Designing a minibinder against a Mesorhizobium 4'-phosphopantetheinyl transferase superfamily protein

The starting design is a minibinder of 94 residues: EIEIYLSQSEINPVYKVEDEDDPDSVYLVMLIYWEDKNQLTVVVAKIDKKTGEVENYQFRMSEEDVEKFKKSVEKNGDGIEEIIKKVLREVRRR

Its target, the Mesorhizobium protein, has this sequence: MPARDIEVSQSHSHDWSAVAVSAVGLIGIDIERWHPLANYRQLARHIMTDREVRMFEDIPRELSARKFLELWTRKEAVLKCVGHGLQQDPLTLHTGWDEQAVQFGGLHYYLHALPIRGELIGHVASHHPRKIIMRTLPSQFDVQLGQPDTT

In silico complex, binder last:
């Protein structure tokens, strides 16, 4: 059987860090700590397709910051999954807010919202539907595995 | 499956380590430093290349190892390599 390539993607936002690991194919992860955004309408035109901008304008104002970051993390996750070798214009990437599968540069990408609560928003992208296993560190069970303090 | 490790701290470089004596395994070593507590946790994900199965181990490092880590970050020394060898020796015994 062919050896598996272990793929790793990382993201950091303020005091939060996430590492995604896959034994099967490329992945991309992005997290953002929620915060009020200034000038999000100007930022939207730098990252959203025309269709996405129109959808965003229909979103209630009190939800705009969070919905912007939801889309941002979806796009960043896909772009990280693409990697360095792709010469596609990122502004042509349409993810929307609800699609689980998107196309970019002739390839399919699947988006999974991270099952996180509170101040974080995040997504992971892959080329196939995948199950997500989240581990928040430190874990009390893992801490009990012993102490490697002797040689 | 996609394993995701989430921490309210900086996860410093993830190291991918292979073992000549167990060529079907890959180890990902994640060093997690909490500055406000001056604590270092090391998480090892042992991945079976054939199945994709993952076993996770977590170690709370001693104060001595924390100081080795901090010096290695500042000076790019070998303290991190010593820590990685220490935790992998423990994982391999299991």
């Amino acid at each position: 059987m062919p050896a598996r390539d272990i793929e790793v993607s990382q993201s950091h936002s303020h005091d939060w860090s996430a590492v995604a690991v896959s034994a099967v194919g490329l992945i991309g992860i992005d997290i953002e700590r929620w915060h009020p955004l200034a000038n999000y309408r100007q930022l939207a035109r730098h990252i959203m397709t025309d269709r996405e901008v129109r959808m965003f304008e229909d979103i209630p104002r009190e939800l705009s910051a969070r919905k912007f970051l939801e889309l941002w993390t979806r796009k960043e996750a896909v772009l990280k999954c693409v990697g360095h070798g792709l010469q596609q214009d990122p502004l042509t990437l349409h993810t929307g807010w609800d699609e689980q599968a998107v196309q970019f540069g002739g390839l399919h990408y699947y988006l999974h919202a991270l099952p996180i609560r509170g101040e974080l928003i995040g997504h992971v992208a892959s080329h196939h539907p995948r199950k997500i296993i989240m581990r928040t560190l430190p874990s009390q069970f893992d801490v009990q595995l012993g102490q490697p303090d002797t040689t | 499956e996609i394993e995701i490790y989430l921490s309210q701290s900086e996860i410093n470089p993830v190291y991918k380590v292979e073992d000549e004596d167990d060529p079907d395994s890959v180890y990902l070593v994640m060093l997690i430093y909490w500055e406000d507590k001056n604590q270092l946790t090391v998480v090892v994900a042992k991945i079976d290349k054939k199945t994709g199965e993952v076993e996770n181990y977590q170690f709370r490092m001693s104060e001595e190892d924390v100081e080795k880590f901090k010096k290695s970050v500042e000076k790019n020394g070998d303290g991190i390599e010593e820590i990685i060898k220490k935790v992998l020796r423990e994982v391999r015994r299991r």

The binder's first strand lies between two target strands, pairing through backbone hydrogen bonds with target Ser17 to Val21 on one side and Lys131 to Leu137 on the other. Binder Ile2, Ile4 and Leu6 rest against largely hydrophobic target side chains, while the binder's other strands cover target Ile6, Val19 and Leu137. All structures and binding effects described here come from computation rather than measurement.

Each trial is compared with the parent sequence, the best design up to that point. Residues belong to the binder unless marked as the target's.

1. Is a variant with Ile2→Arg, Ile4→Arg, Gly52→Glu and Gln58→Leu predicted to bind the target better or worse than the parent sequence? Result: Far worse, and the variant cannot be placed reliably. In the parent sequence, Ile2 contacts target Ile27, Val124 and Ile132, and Ile4 contacts target Ala20, Ile29 and Met134. Burying two charges among these nonpolar groups is a likely cause.

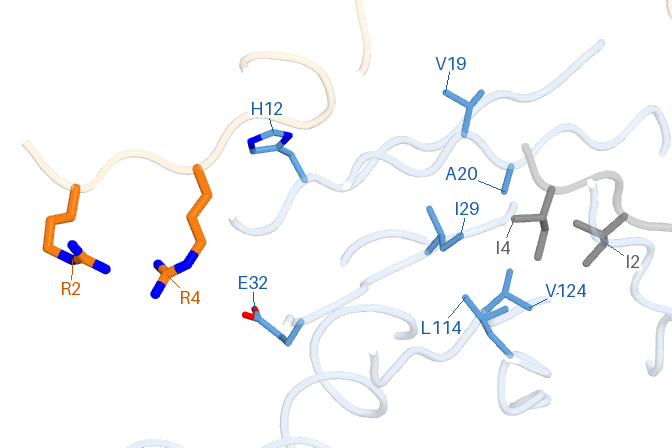
Ile4→Arg and Ile2→Arg are overlaid on the parent pose near target Ala20, Ile29 and Val124, with old side chains gray, new ones orange and target residues blue. Each close-up shows one of several predicted models, with close polar atoms joined by dashes; the text follows the consensus of the predictions, so the two can differ.

2. True or false: a variant with Ile2→Arg, Ile4→Lys, Met61→Val and Arg89→His binds about as well as the parent sequence? Result: False; predicted binding is far worse, with no dependable complex. Met61 originally touches target Pro148, and Arg89 has no lasting contact. Lysine, like arginine, probably suits the hydrophobic surroundings of position 4 poorly, though its effect is not isolated.

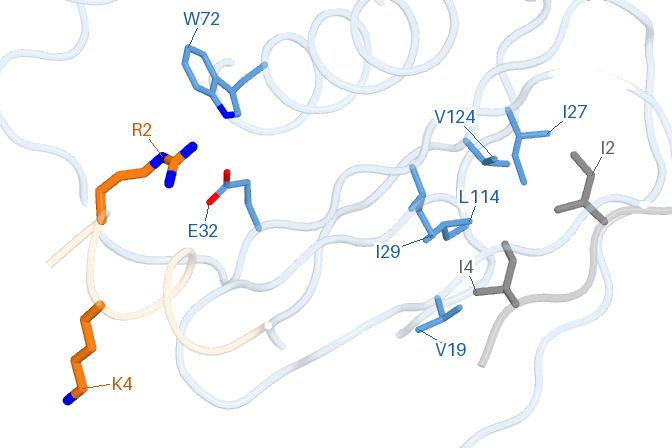
Ile2→Arg and Ile4→Lys are overlaid on the parent pose near target Ile27, Ile29 and Val124.

3. How do Tyr5→Asp, Ser9→His, Leu28→Tyr and Arg94→Leu alter recognition of the target? Result: Predicted recognition worsens greatly, and the binder's position becomes uncertain. The parent's Tyr5 lies against target Val21, Arg135 and Leu137, and Leu28 against target Ile6, Val8 and Val21. Aspartate may strip away useful ring packing, while tyrosine at 28 may crowd its neighbours.

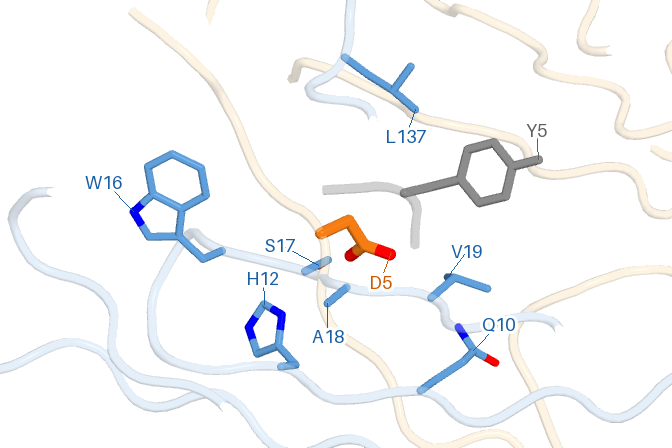
Tyr5→Asp is overlaid on the parent pose near target Ser17, Val19 and Leu137.

4. Does the design bind better or worse after Ile4→Arg and Tyr57→Trp? Result: Far worse in the prediction, which finds no convincing arrangement. Ile2 is intact this time, strengthening the suspicion that charge at position 4 is enough to disrupt the interface. Replacing Tyr57, which touches target Leu145, could also contribute.

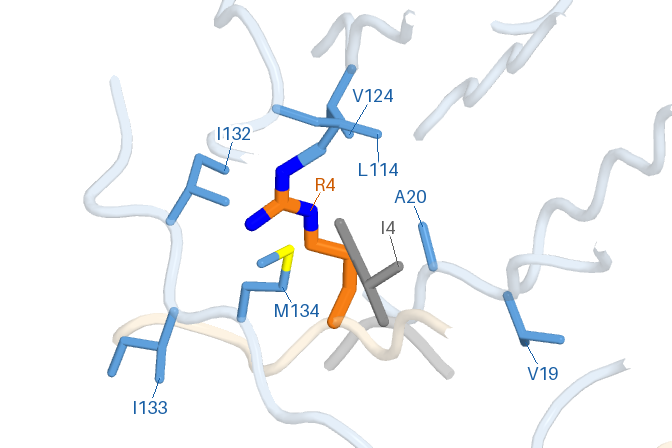
Ile4→Arg is shown with target Ala20, Val124, Ile132 and Met134.

5. True or false: Gln8→Thr, Val26→Phe, Trp34→Phe and Asn56→His leave binding about equal? Result: True, as modelled. Thr8 keeps Gln8's contact with target Trp16 but drops its hydrogen bond to target Asp15. Phe26 still meets target Ile6, Phe34 retains target Pro138 but not Leu137, and His56 adds a hydrogen bond to target Arg135. Gains and losses may cancel, and the parent sequence stays.

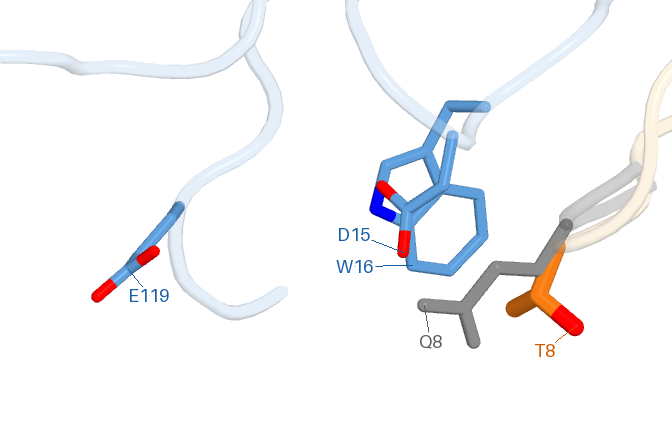
Gln8→Thr is shown with target Asp15, Trp16 and Glu119.

6. How do Ile2→Glu and Val14→Tyr affect recognition? Result: It is predicted to worsen. Glu2 hydrogen-bonds to target Ser22 but gives up packing against target Val124 and Arg130 and backbone pairing with target Lys131. Tyr14 trades target Val19 for Val8. The new polar bond seems a poor exchange for hydrophobic packing and strand pairing.

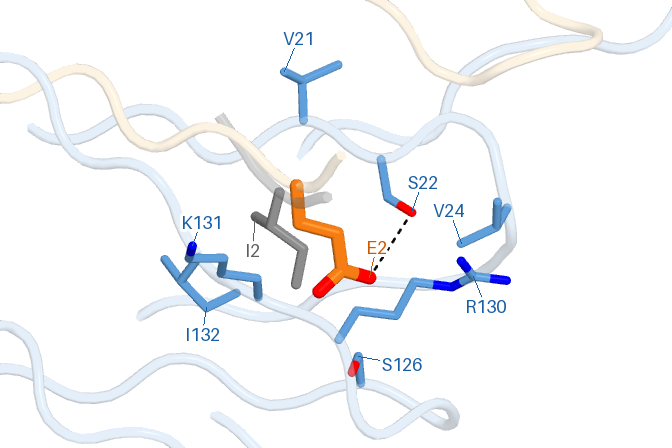
Ile2→Glu is shown with target Ser22, Arg130, Lys131 and Ile132.

7. Is binding better or worse with Ile2→Phe and Lys16→Trp? Result: Worse, as computed. Phe2 preserves the backbone pairing but leaves target Val124 and Ile132 for target Ser22, Val24 and Ser126, suggesting that shape matters here as well as hydrophobicity. Trp16 rests on target Ile6 and Val8, losing lysine's hydrogen bond to the target Ile6 backbone.

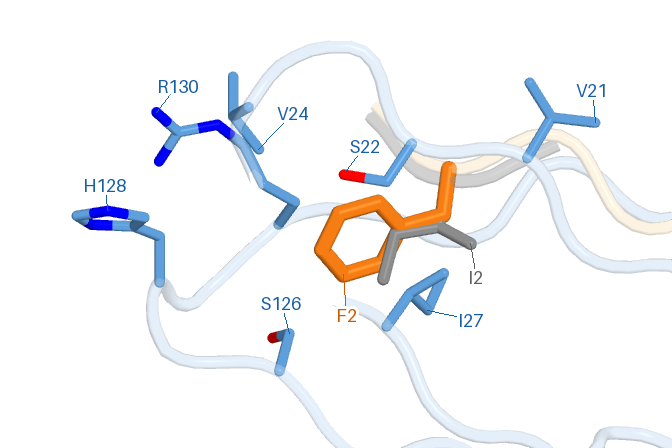
Ile2→Phe is shown with target Ser22, Val24, Ile27 and Ser126.

8. True or false: the Ser7→Asp and Ile11→Lys variant roughly matches the parent sequence? Result: False; it is expected to bind far worse, and no trustworthy placement emerges. Both original residues make backbone hydrogen bonds to target Ser17, and Ile11 also touches target Val19. Aspartate, a poor strand former, may unsettle the pairing, but the contacts do not establish a cause.

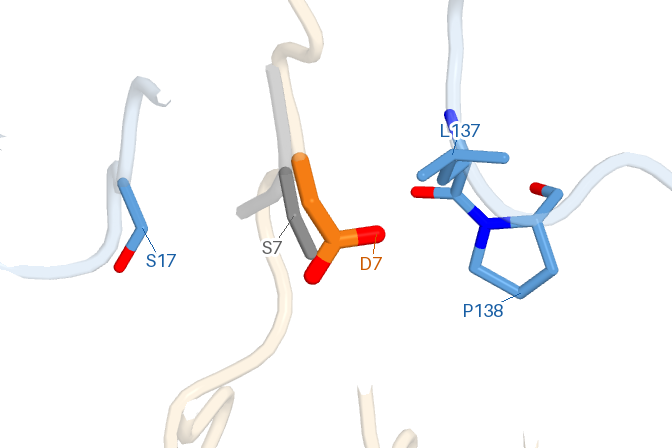
Ser7→Asp is shown with target Ser17, Leu137 and Pro138.

9. What do Ile11→Val and Arg89→Asn do to recognition? Result: Predicted recognition is essentially unchanged. Val11 lets go of target Ser17 and Val19, while neighbouring Asn12 picks up a hydrogen bond to target Ser17, perhaps compensating. Position 89 has no stable contact in either design. The starting design remains the parent sequence.

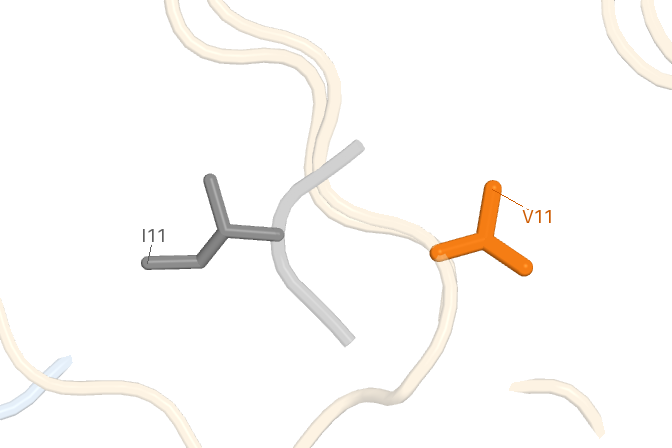
Ile11→Val is shown with the earlier binder overlaid on the new pose.

10. With Gln8→Arg and Val54→Met, does the binder hold the target better or worse than the parent sequence does? Result: Better, by prediction. Arg8 stays against target Trp16 and replaces glutamine's hydrogen bond with salt bridges to target Asp15 and Glu119, although the like charge of target Arg33 is close. Met54 reaches target Val21 and Ser22, where valine had no lasting contact. Charge pairing, extra packing or both could explain the gain, and both substitutions are carried forward.

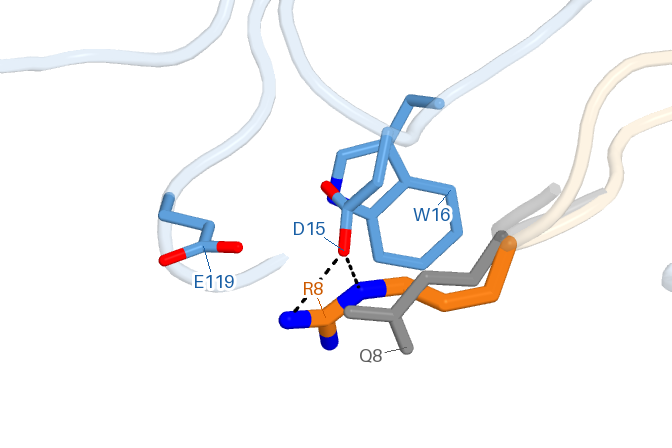
Gln8→Arg is shown with target Asp15, Trp16 and Glu119.

11. True or false: adding Ile11→Glu, Asn12→Met, Ile32→Val and Gln58→Glu leaves binding about equal? Result: False; modelled binding improves. Glu11 gives up isoleucine's packing, but Met12, at a previously unengaged position, covers target Ser17, Val19 and Leu137. Ser9 and Glu10 also gain backbone hydrogen bonds, so the loop may be better seated. Position 32 still only grazes target Leu137. Glu58 adds a hydrogen bond to target Ser139, despite approaching the like charge of target Asp142. No single substitution can be credited, and all four join the parent sequence.

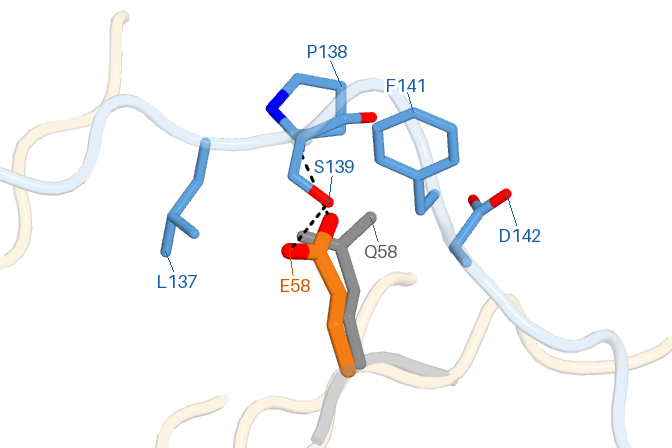
Gln58→Glu is shown with target Pro138, Ser139 and Asp142.

12. How do Glu1→Ser and Ile4→Val alter recognition? Result: Computed recognition stays about the same. Ser1 keeps the backbone hydrogen bond to target Arg130. Val4 no longer reaches target Val124 or Ile132, but retains the strand pairing and its contacts with target Ala20, Ile29 and Met134. A smaller β-branched side chain appears tolerable, though neither substitution is kept.

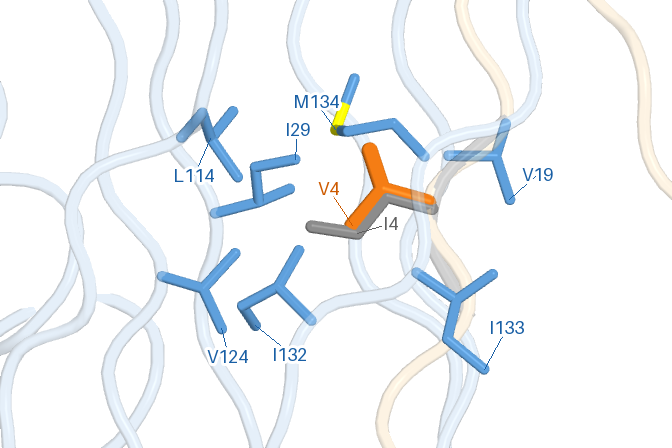
Ile4→Val is shown with target Ile29, Val124, Ile132 and Met134.

13. Does a variant with Glu3→Asn and Leu28→Val bind better or worse? Result: Neither; predicted binding looks about equal. Asn3 replaces the salt bridge to target Arg135 with a hydrogen bond and stays paired with target Val21. Val28 touches target Val8 and Val21, as leucine does. The salt bridge seems dispensable, and the parent sequence stands.

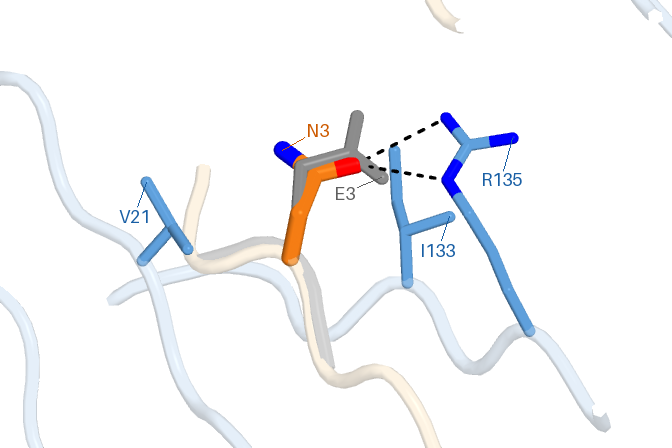
Glu3→Asn is shown with target Val21, Ile133 and Arg135.

14. True or false: binding is about equal after Glu1→Lys, Ile4→Leu, Ser9→Glu and Lys86→Val? Result: False; it is predicted to be far worse. Lys1 loses the backbone hydrogen bond to target Arg130 and only brushes the surface. Leu4 keeps its strand pairing but leaves target Ala20, Ile29 and Val124, picking up target Leu114. Glu9 preserves serine's backbone bonds, and position 86 remains unengaged. Leucine's different branching, or lysine's charge beside target Arg130 and Lys131, may be responsible.

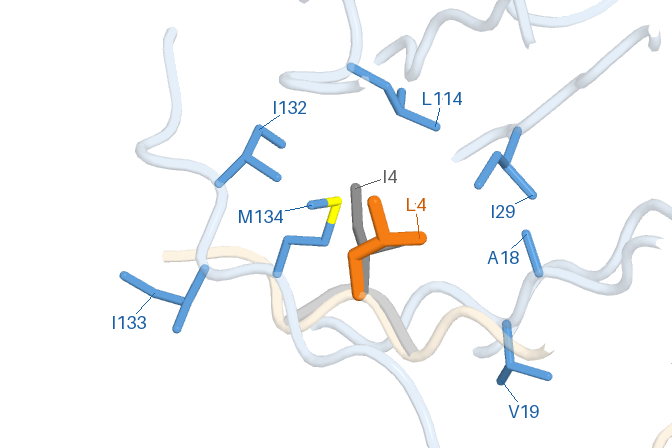
Ile4→Leu is shown with target Ile29, Leu114, Ile132 and Met134.

15. How do Ser7→Tyr, Glu11→Gln, Trp34→Ile and Lys86→Thr change recognition? Result: Modelled recognition worsens. Tyr7 adds packing against target Ser17, Val19 and Leu137, but Ser9 and position 11 lose their backbone bonds to target Ser17, with Gln11 turning to target His12 and His14. Ile34 loses target Leu137, and Thr86 has no lasting contact. The disturbed loop may cost more than the ring provides.

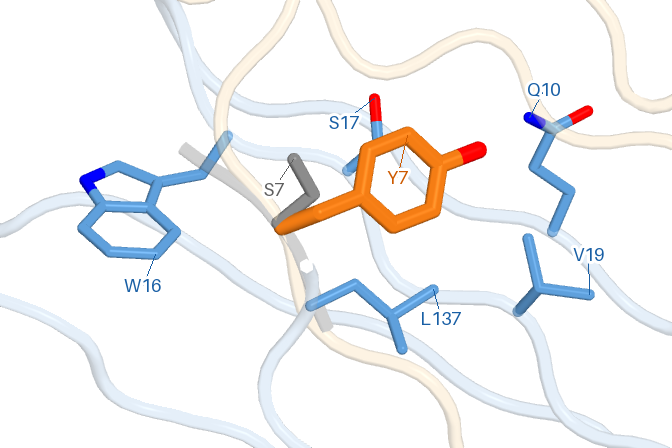
Ser7→Tyr is shown with target Ser17, Val19 and Leu137.

The best design overall comes from trial 11 and carries Gln8→Arg, Ile11→Glu, Asn12→Met, Ile32→Val, Val54→Met and Gln58→Glu. It is predicted to bind far better than the starting design, with a confidently modelled interface.

Its sequence is: EIEIYLSRSEEMPVYKVEDEDDPDSVYLVMLVYWEDKNQLTVVVAKIDKKTGEMENYEFRMSEEDVEKFKKSVEKNGDGIEEIIKKVLREVRRR

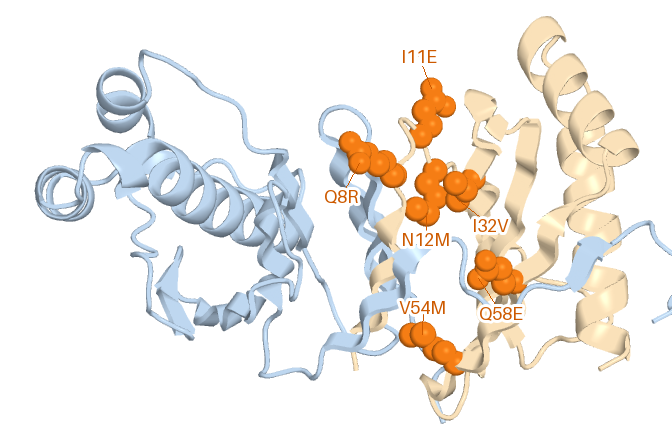
The final complex shows the target in pale blue and the binder in pale orange, with side chains that differ from the start as orange spheres.

What does this target want from a binder? The predictions favor a first strand paired along both edges, with Ile2, Ile4 and Leu6 against the target's hydrophobic surface and Tyr5 on the strand's other face. Isoleucine looks best at 2, and isoleucine or valine at 4, while the case for Leu6 rests on contacts alone. Position 3 appears to accept either a salt bridge or a hydrogen bond from a neutral side chain.

Beyond that strand, they favor arginine at 8 near target Asp15, a loop whose backbone bonds to target Ser17, flexible nonpolar side chains at 12 and 54, and a hydrogen-bonding group at 58. These features are supported in combination, not individually.

The predictions argue against charge at 2 or 4 above all. More tentatively, since other substitutions accompany each, they disfavor lysine at 1, phenylalanine at 2, leucine at 4, aspartate at 5, and aspartate or tyrosine at 7.